Student: The target is a bacterial acyl-CoA dehydrogenase domain-containing protein: MTVAAARSGSVPELADQLDAAWQRLVAVTAGMFASGDVEAAMANSAVYLEAFGHIVVAWIWLEQVLAAEGQTGDFYDGKRQAARYFFRYELPRTAPQLDLLESLDRTTLEMRANWF

The starting binder is a nanobody, numbered sequentially along its chain: QVQLVESGGGLVQTGGSLRLSCAASGRTSSILRMGWFRQAPGKEREFVSSINWFLGTTFYANSVKGRFTISRDNAKNTVYLQMNSLKAEDTAVYYCAAAERFVRSVYPPEDYAYWGQGTQVTVSS

How does it sit?

Tutor: Every structure and binding outcome here is computed, not measured. The nanobody lies across a mostly helical patch, with F102 of CDR3 nestled among the target's A15, L18, D19, W22, W59 and L62. Binder L32, F54 and L55 also lean on target W59, while binder R33 and R104 form salt bridges with target E63 and D16, respectively.

Student: Does the N52R/S105N/Y107F variant lose affinity?

Tutor: Yes, predicted affinity falls sharply, so the start remains the working design. Binder N52 and S105 originally hydrogen-bond to target E63 and E69, and binder Y107 grazes E69. The variant has no reliable pose, and no single mutation can be blamed.

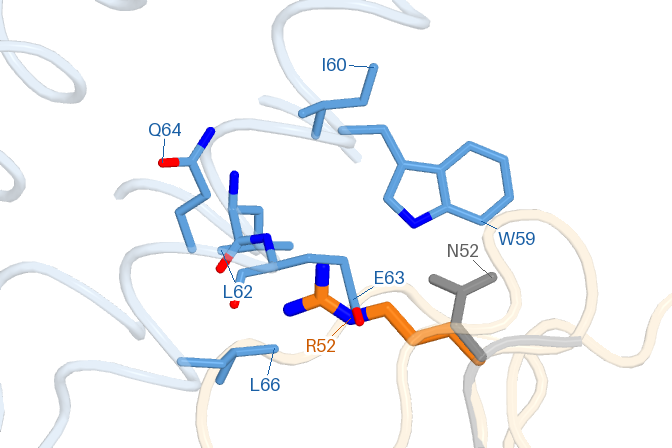
N52R overlaid on the earlier pose near target W59 and E63, with the old side chain gray, the new one orange and target residues blue. Throughout, dashed lines are the polar contacts of just the one model drawn; the discussion ignores those that don't recur across predictions.

Student: Does Y107R impair binding?

Tutor: No, it improves predicted binding and is kept. The arginine makes no lasting target contact, but binder R101 gains a salt bridge to target D19, and binder V106 settles against target L66. The benefit may be indirect, through how CDR3 sits.

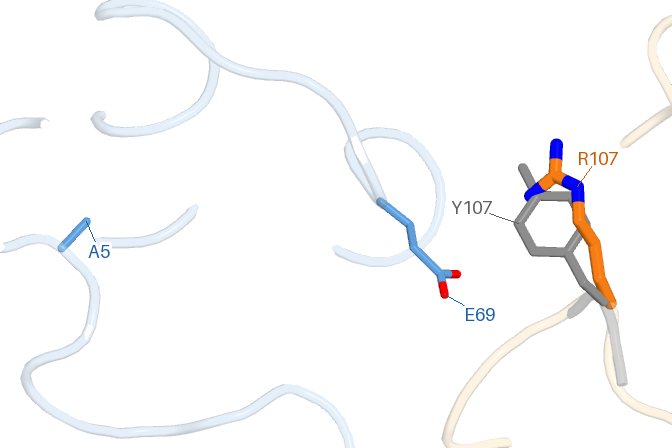
Y107R with target A5 and E69.

Student: Does F54P/R101K/V106L weaken or strengthen binding?

Tutor: It greatly weakens modelled binding and is dropped. The original residues touch target W59, D19 and L66, respectively. Proline removes an aromatic ring and could distort CDR2, but without a dependable pose the cause stays open.

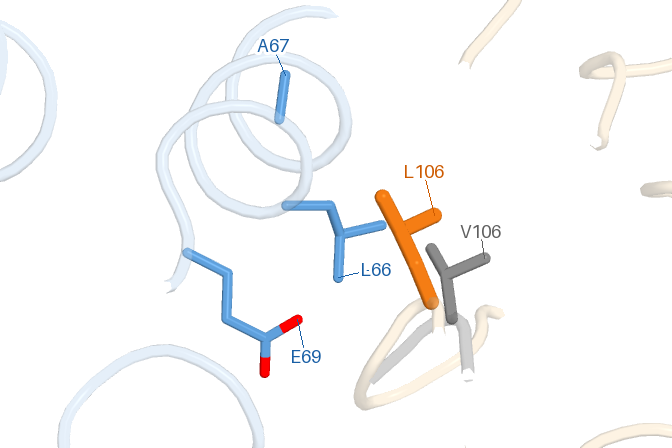
V106L with target L66, A67 and E69.

Student: Is L32F/F102Y/R104K bad news for binding?

Tutor: Yes, the prediction is far worse, and it is discarded. Binder L32 and F102 share target W22 and W59, while R104 pairs with target D16. Larger side chains might crowd the tryptophans, though no trustworthy pose emerges to check this.

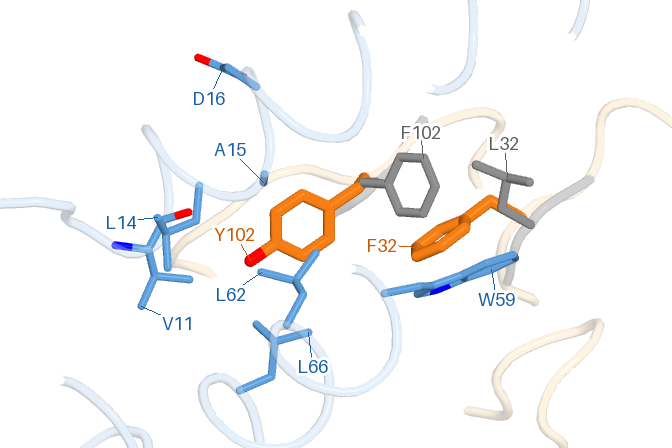
F102Y and L32F overlaid on the earlier pose near target A15, W59 and L62.

Student: Does R101K/R104S strengthen the binder's hold?

Tutor: No, the expected hold gets weaker, so it is set aside. The salt bridges to target D19 and D16 both disappear, and binder V106 leaves target L66. The serine rests against target V11 and P12, apparently too little compensation.

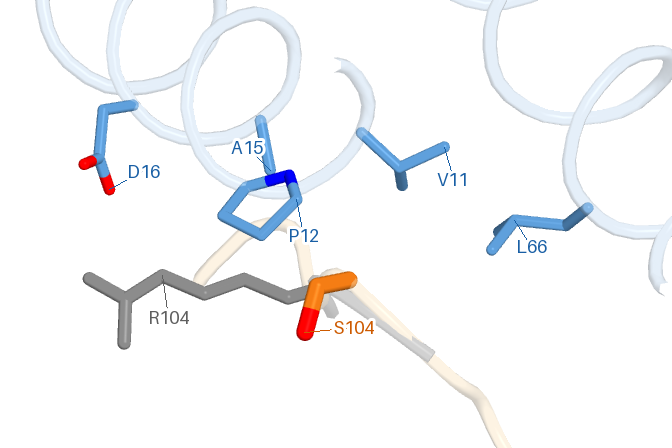
R104S with target V11, P12 and D16.

Student: Does N52S/T57S/R101K make the binder stickier?

Tutor: Yes, it is predicted to be stickier, and all three join the working design. In CDR2, S52 only brushes target W59 and E63, giving up asparagine's hydrogen bond, while S57 preserves its own bond to E63. Binder K101 touches target D19 without the salt bridge. These reduced contacts don't explain the gain.

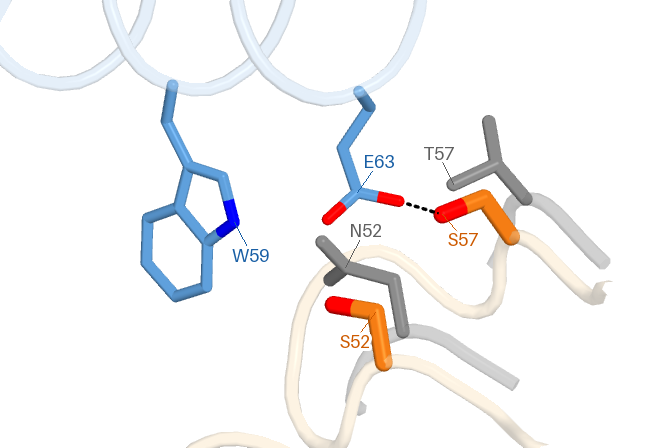
N52S and T57S with target W59 and E63.

Student: Does the E100T variant lose affinity?

Tutor: No, predicted affinity is about the same, and the working design keeps E100. This CDR3 glutamate only skims target D19 and Q23, and threonine makes no stable contact. Binder F102 loses touch with target A15, at no evident cost.

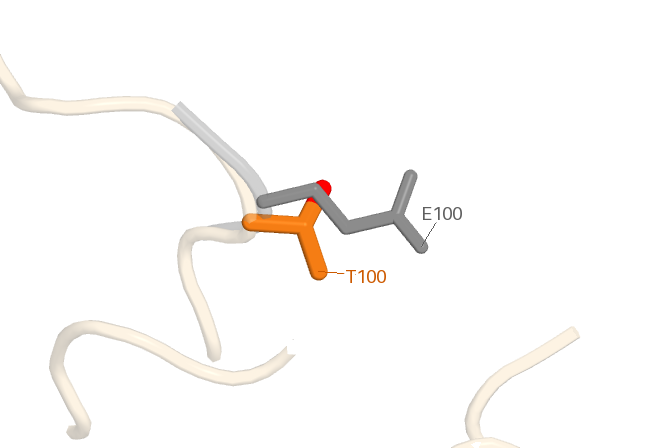
E100T, with no target residue close enough to draw.

Student: Does S29F/L32I/R107Y impair binding?

Tutor: Yes, modelled binding is badly impaired, so this step is rejected. Binder position 29 stays off the target, I32 keeps target W59 but loses W22, and Y107 meets target E69. Binder S57 and V106 also lose their contacts with target E63 and L66. Reshaping position 32 and undoing Y107R could both matter.

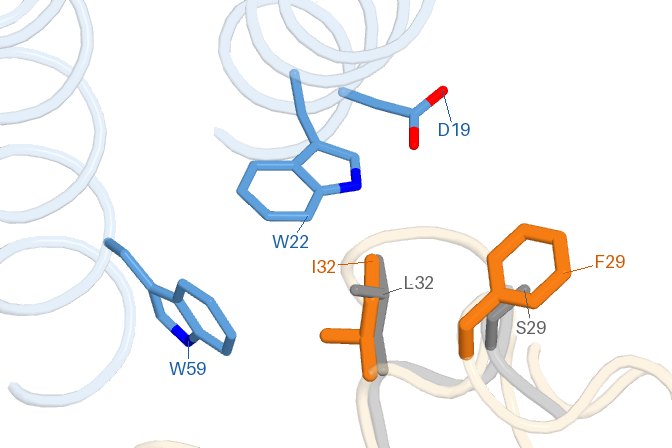
L32I and S29F with target D19, W22 and W59.

Student: Does S29F/E100T weaken or strengthen binding?

Tutor: It strengthens predicted binding, and both are carried forward. Binder F29 has no persistent target contact and T100 hardly reaches target D19 and Q23, but binder V103 now meets target L66. Since E100T alone is neutral, S29F seems to help indirectly, at least alongside it.

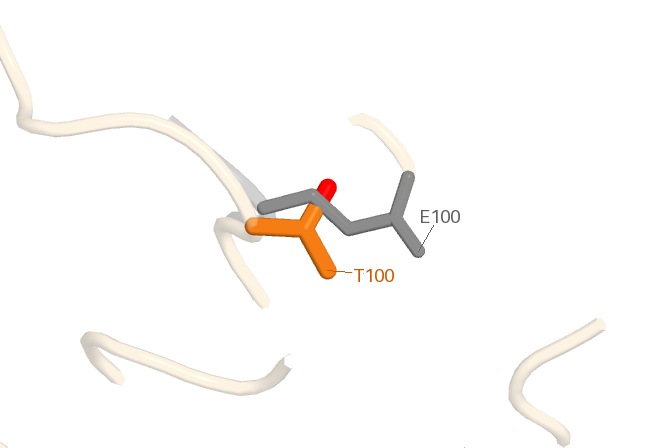
E100T, with no target residue within drawing range.

Student: Is S52D bad news for binding?

Tutor: Yes, very bad news in the prediction, so serine stays. Aspartate lies against target W59 and puts a negative charge beside target E63, which probably repels it. Binder S57 loses its bond to E63, and binder F59 leaves target L66 and A67. New contacts with target V26, T29 and F52 suggest a shifted pose.

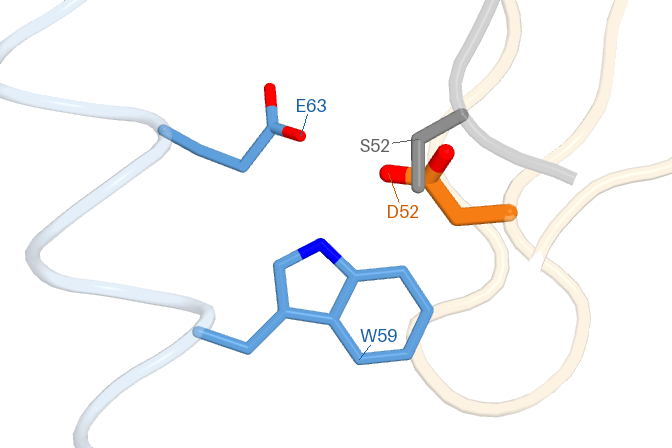
S52D with target W59 and E63.

Student: Does F59K/R104Y strengthen the hold?

Tutor: No, the computed hold is much weaker, with no credible pose, and neither is kept. Binder F59 normally covers target L66 and A67, a nonpolar surface that likely suits lysine poorly. Tyrosine also cannot replace arginine's charge beside target D16.

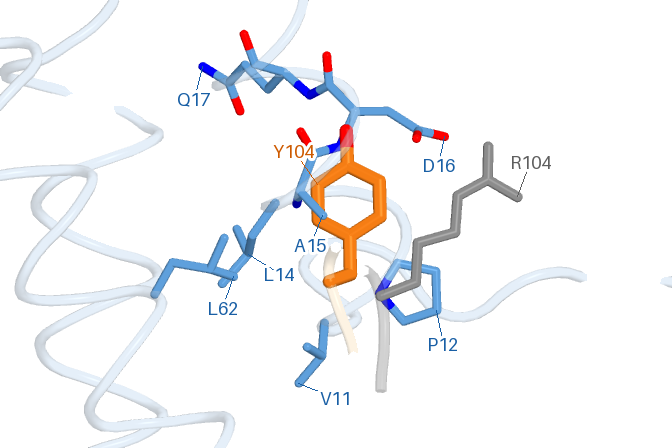
R104Y overlaid on the earlier pose near target P12, A15 and D16.

Student: Does F102Y/V106Y make the binder stickier?

Tutor: No, it is modelled as far less sticky and is dropped. In the working design, F102 sits in its largely nonpolar pocket and V106 against target L66, with their backbones hydrogen-bonded to target D19 and E69, respectively. Tyrosines may not fit, though the variant's pose is uncertain.

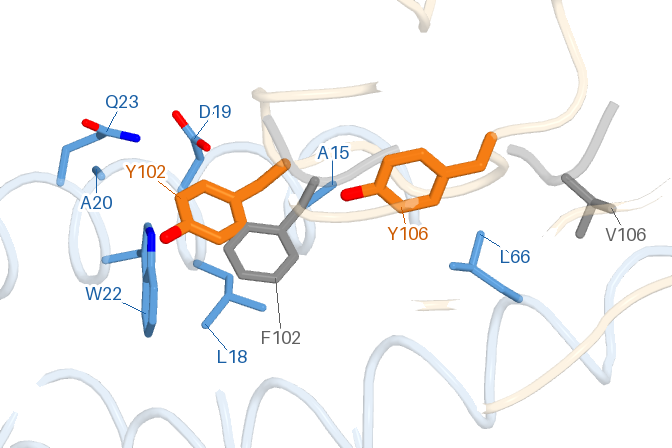
F102Y and V106Y overlaid on the earlier pose near target D19, W22 and L66.

Student: Does the R33K/S57I variant lose affinity?

Tutor: Yes, predicted affinity drops, so the working design stands. Lysine preserves the salt bridge to target E63, but isoleucine merely rests against that glutamate where serine offers a hydrogen bond. That loss is a plausible cause, although the mutations aren't separated.

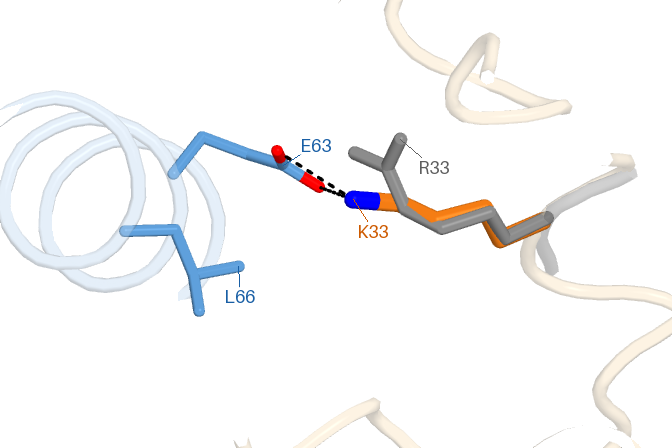
R33K with target E63 and L66.

Student: Does S105K impair binding?

Tutor: Yes, predicted binding suffers severely, and serine stays. Lysine might seem a natural partner for target E69, yet it scarcely touches it. Serine's hydrogen bond goes, binder V106 loses E69, and binder V103 loses target L66. A short side chain apparently lets this stretch of CDR3 lie close.

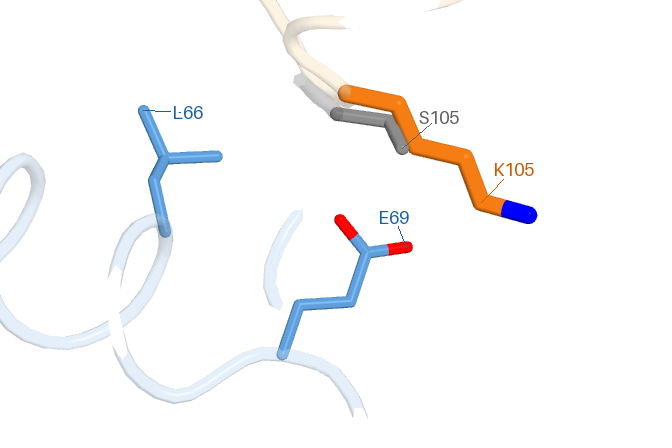
S105K with target L66 and E69.

Student: Does R104Y/V106I weaken or strengthen binding?

Tutor: It weakens computed binding considerably and is not adopted. Tyrosine still touches target P12 and A15 but trades the salt bridge with D16 for a hydrogen bond. Isoleucine keeps target L66 but loses E69, and binder F102 loses its backbone bond to target D19. Packing seems unable to make up for the polar losses.

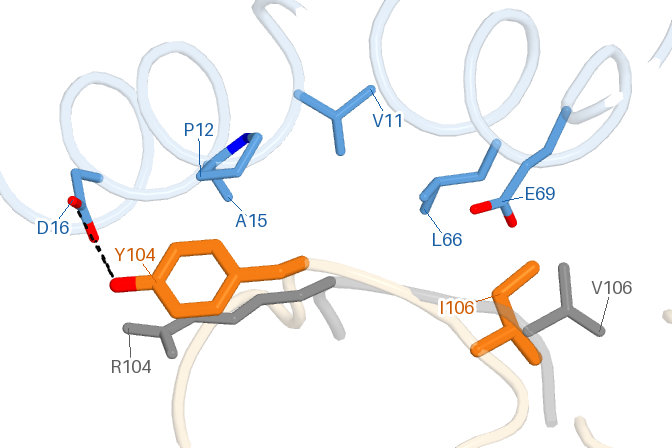
R104Y and V106I with target P12, D16, L66 and E69.

Student: Is F102N bad news for binding?

Tutor: Yes, predicted binding is far poorer, with no settled pose, so it is rejected. Small, polar asparagine presumably cannot replace the ring's broad contact with target L18, W22, W59 and L62.

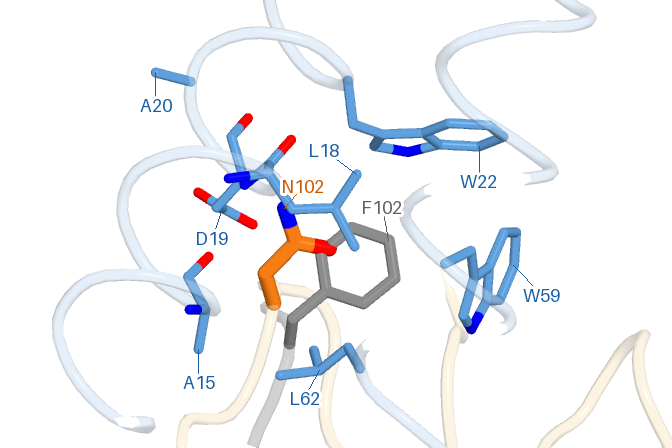
F102N overlaid on the earlier pose near target L18, W22, W59 and L62.

Student: Does F102W strengthen the hold?

Tutor: No, the expected hold is much weaker, again without a reliable pose, and F102 stays. Tryptophan is aromatic but larger, so the same pocket appears to select for size and shape as well as nonpolar character.

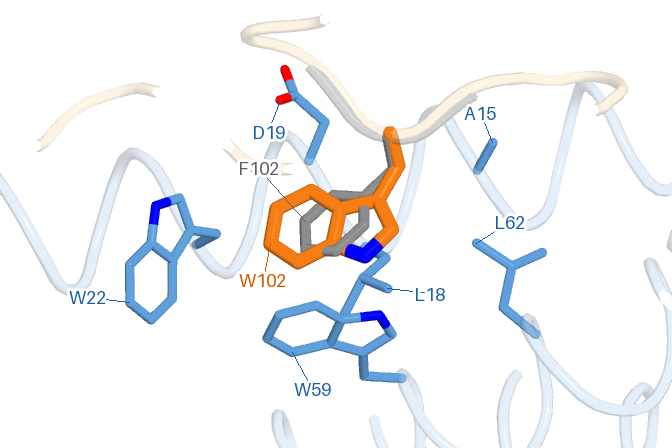
F102W with target L18, W22, W59 and L62.

Student: Does L32N make the binder stickier?

Tutor: No, it is predicted to be much less sticky, so leucine stays in CDR1. Asparagine keeps target W59 but loses W22, and binder V106 lets go of target E69. Leucine's nonpolar shape seems suited to spanning both tryptophans, which isoleucine also fails to do.

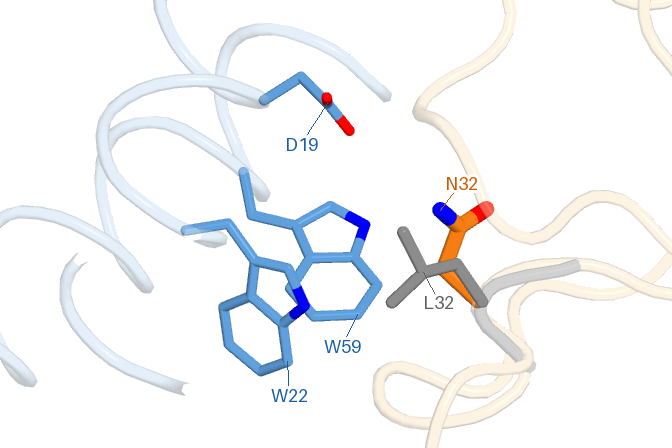
L32N with target D19, W22 and W59.

Student: Which design comes out best overall?

Tutor: The one carrying S29F/N52S/T57S/E100T/R101K/Y107R, predicted to bind far better than the start, with a confidently modelled interface: QVQLVESGGGLVQTGGSLRLSCAASGRTFSILRMGWFRQAPGKEREFVSSISWFLGSTFYANSVKGRFTISRDNAKNTVYLQMNSLKAEDTAVYYCAAATKFVRSVRPPEDYAYWGQGTQVTVSS

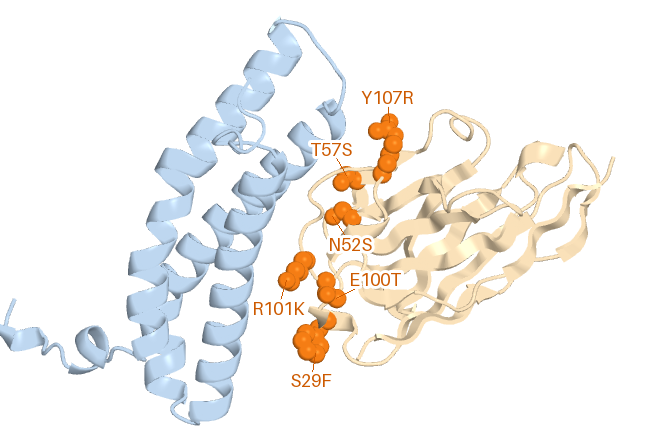
The final complex, with the target pale blue, the binder pale orange and side chains that differ from the start as orange spheres.

Student: What does this target want from a binder?

Tutor: The predictions favor a closely fitted nonpolar core, with phenylalanine at binder position 102 and leucine at 32 against target W22 and W59. Binder F54 and L55 add cover on W59, while binder F59, V103 and V106 cover target L66.

Around that core, they favor partners for the target's acidic residues: binder R104 for D16, R33 and S57 for E63, and the small S105 plus the V106 backbone for E69. The gains come from steps that change peripheral residues and leave the core intact. Avoid resizing binder F102, making position 32 polar, putting a negative charge at 52 or placing a long side chain at 105.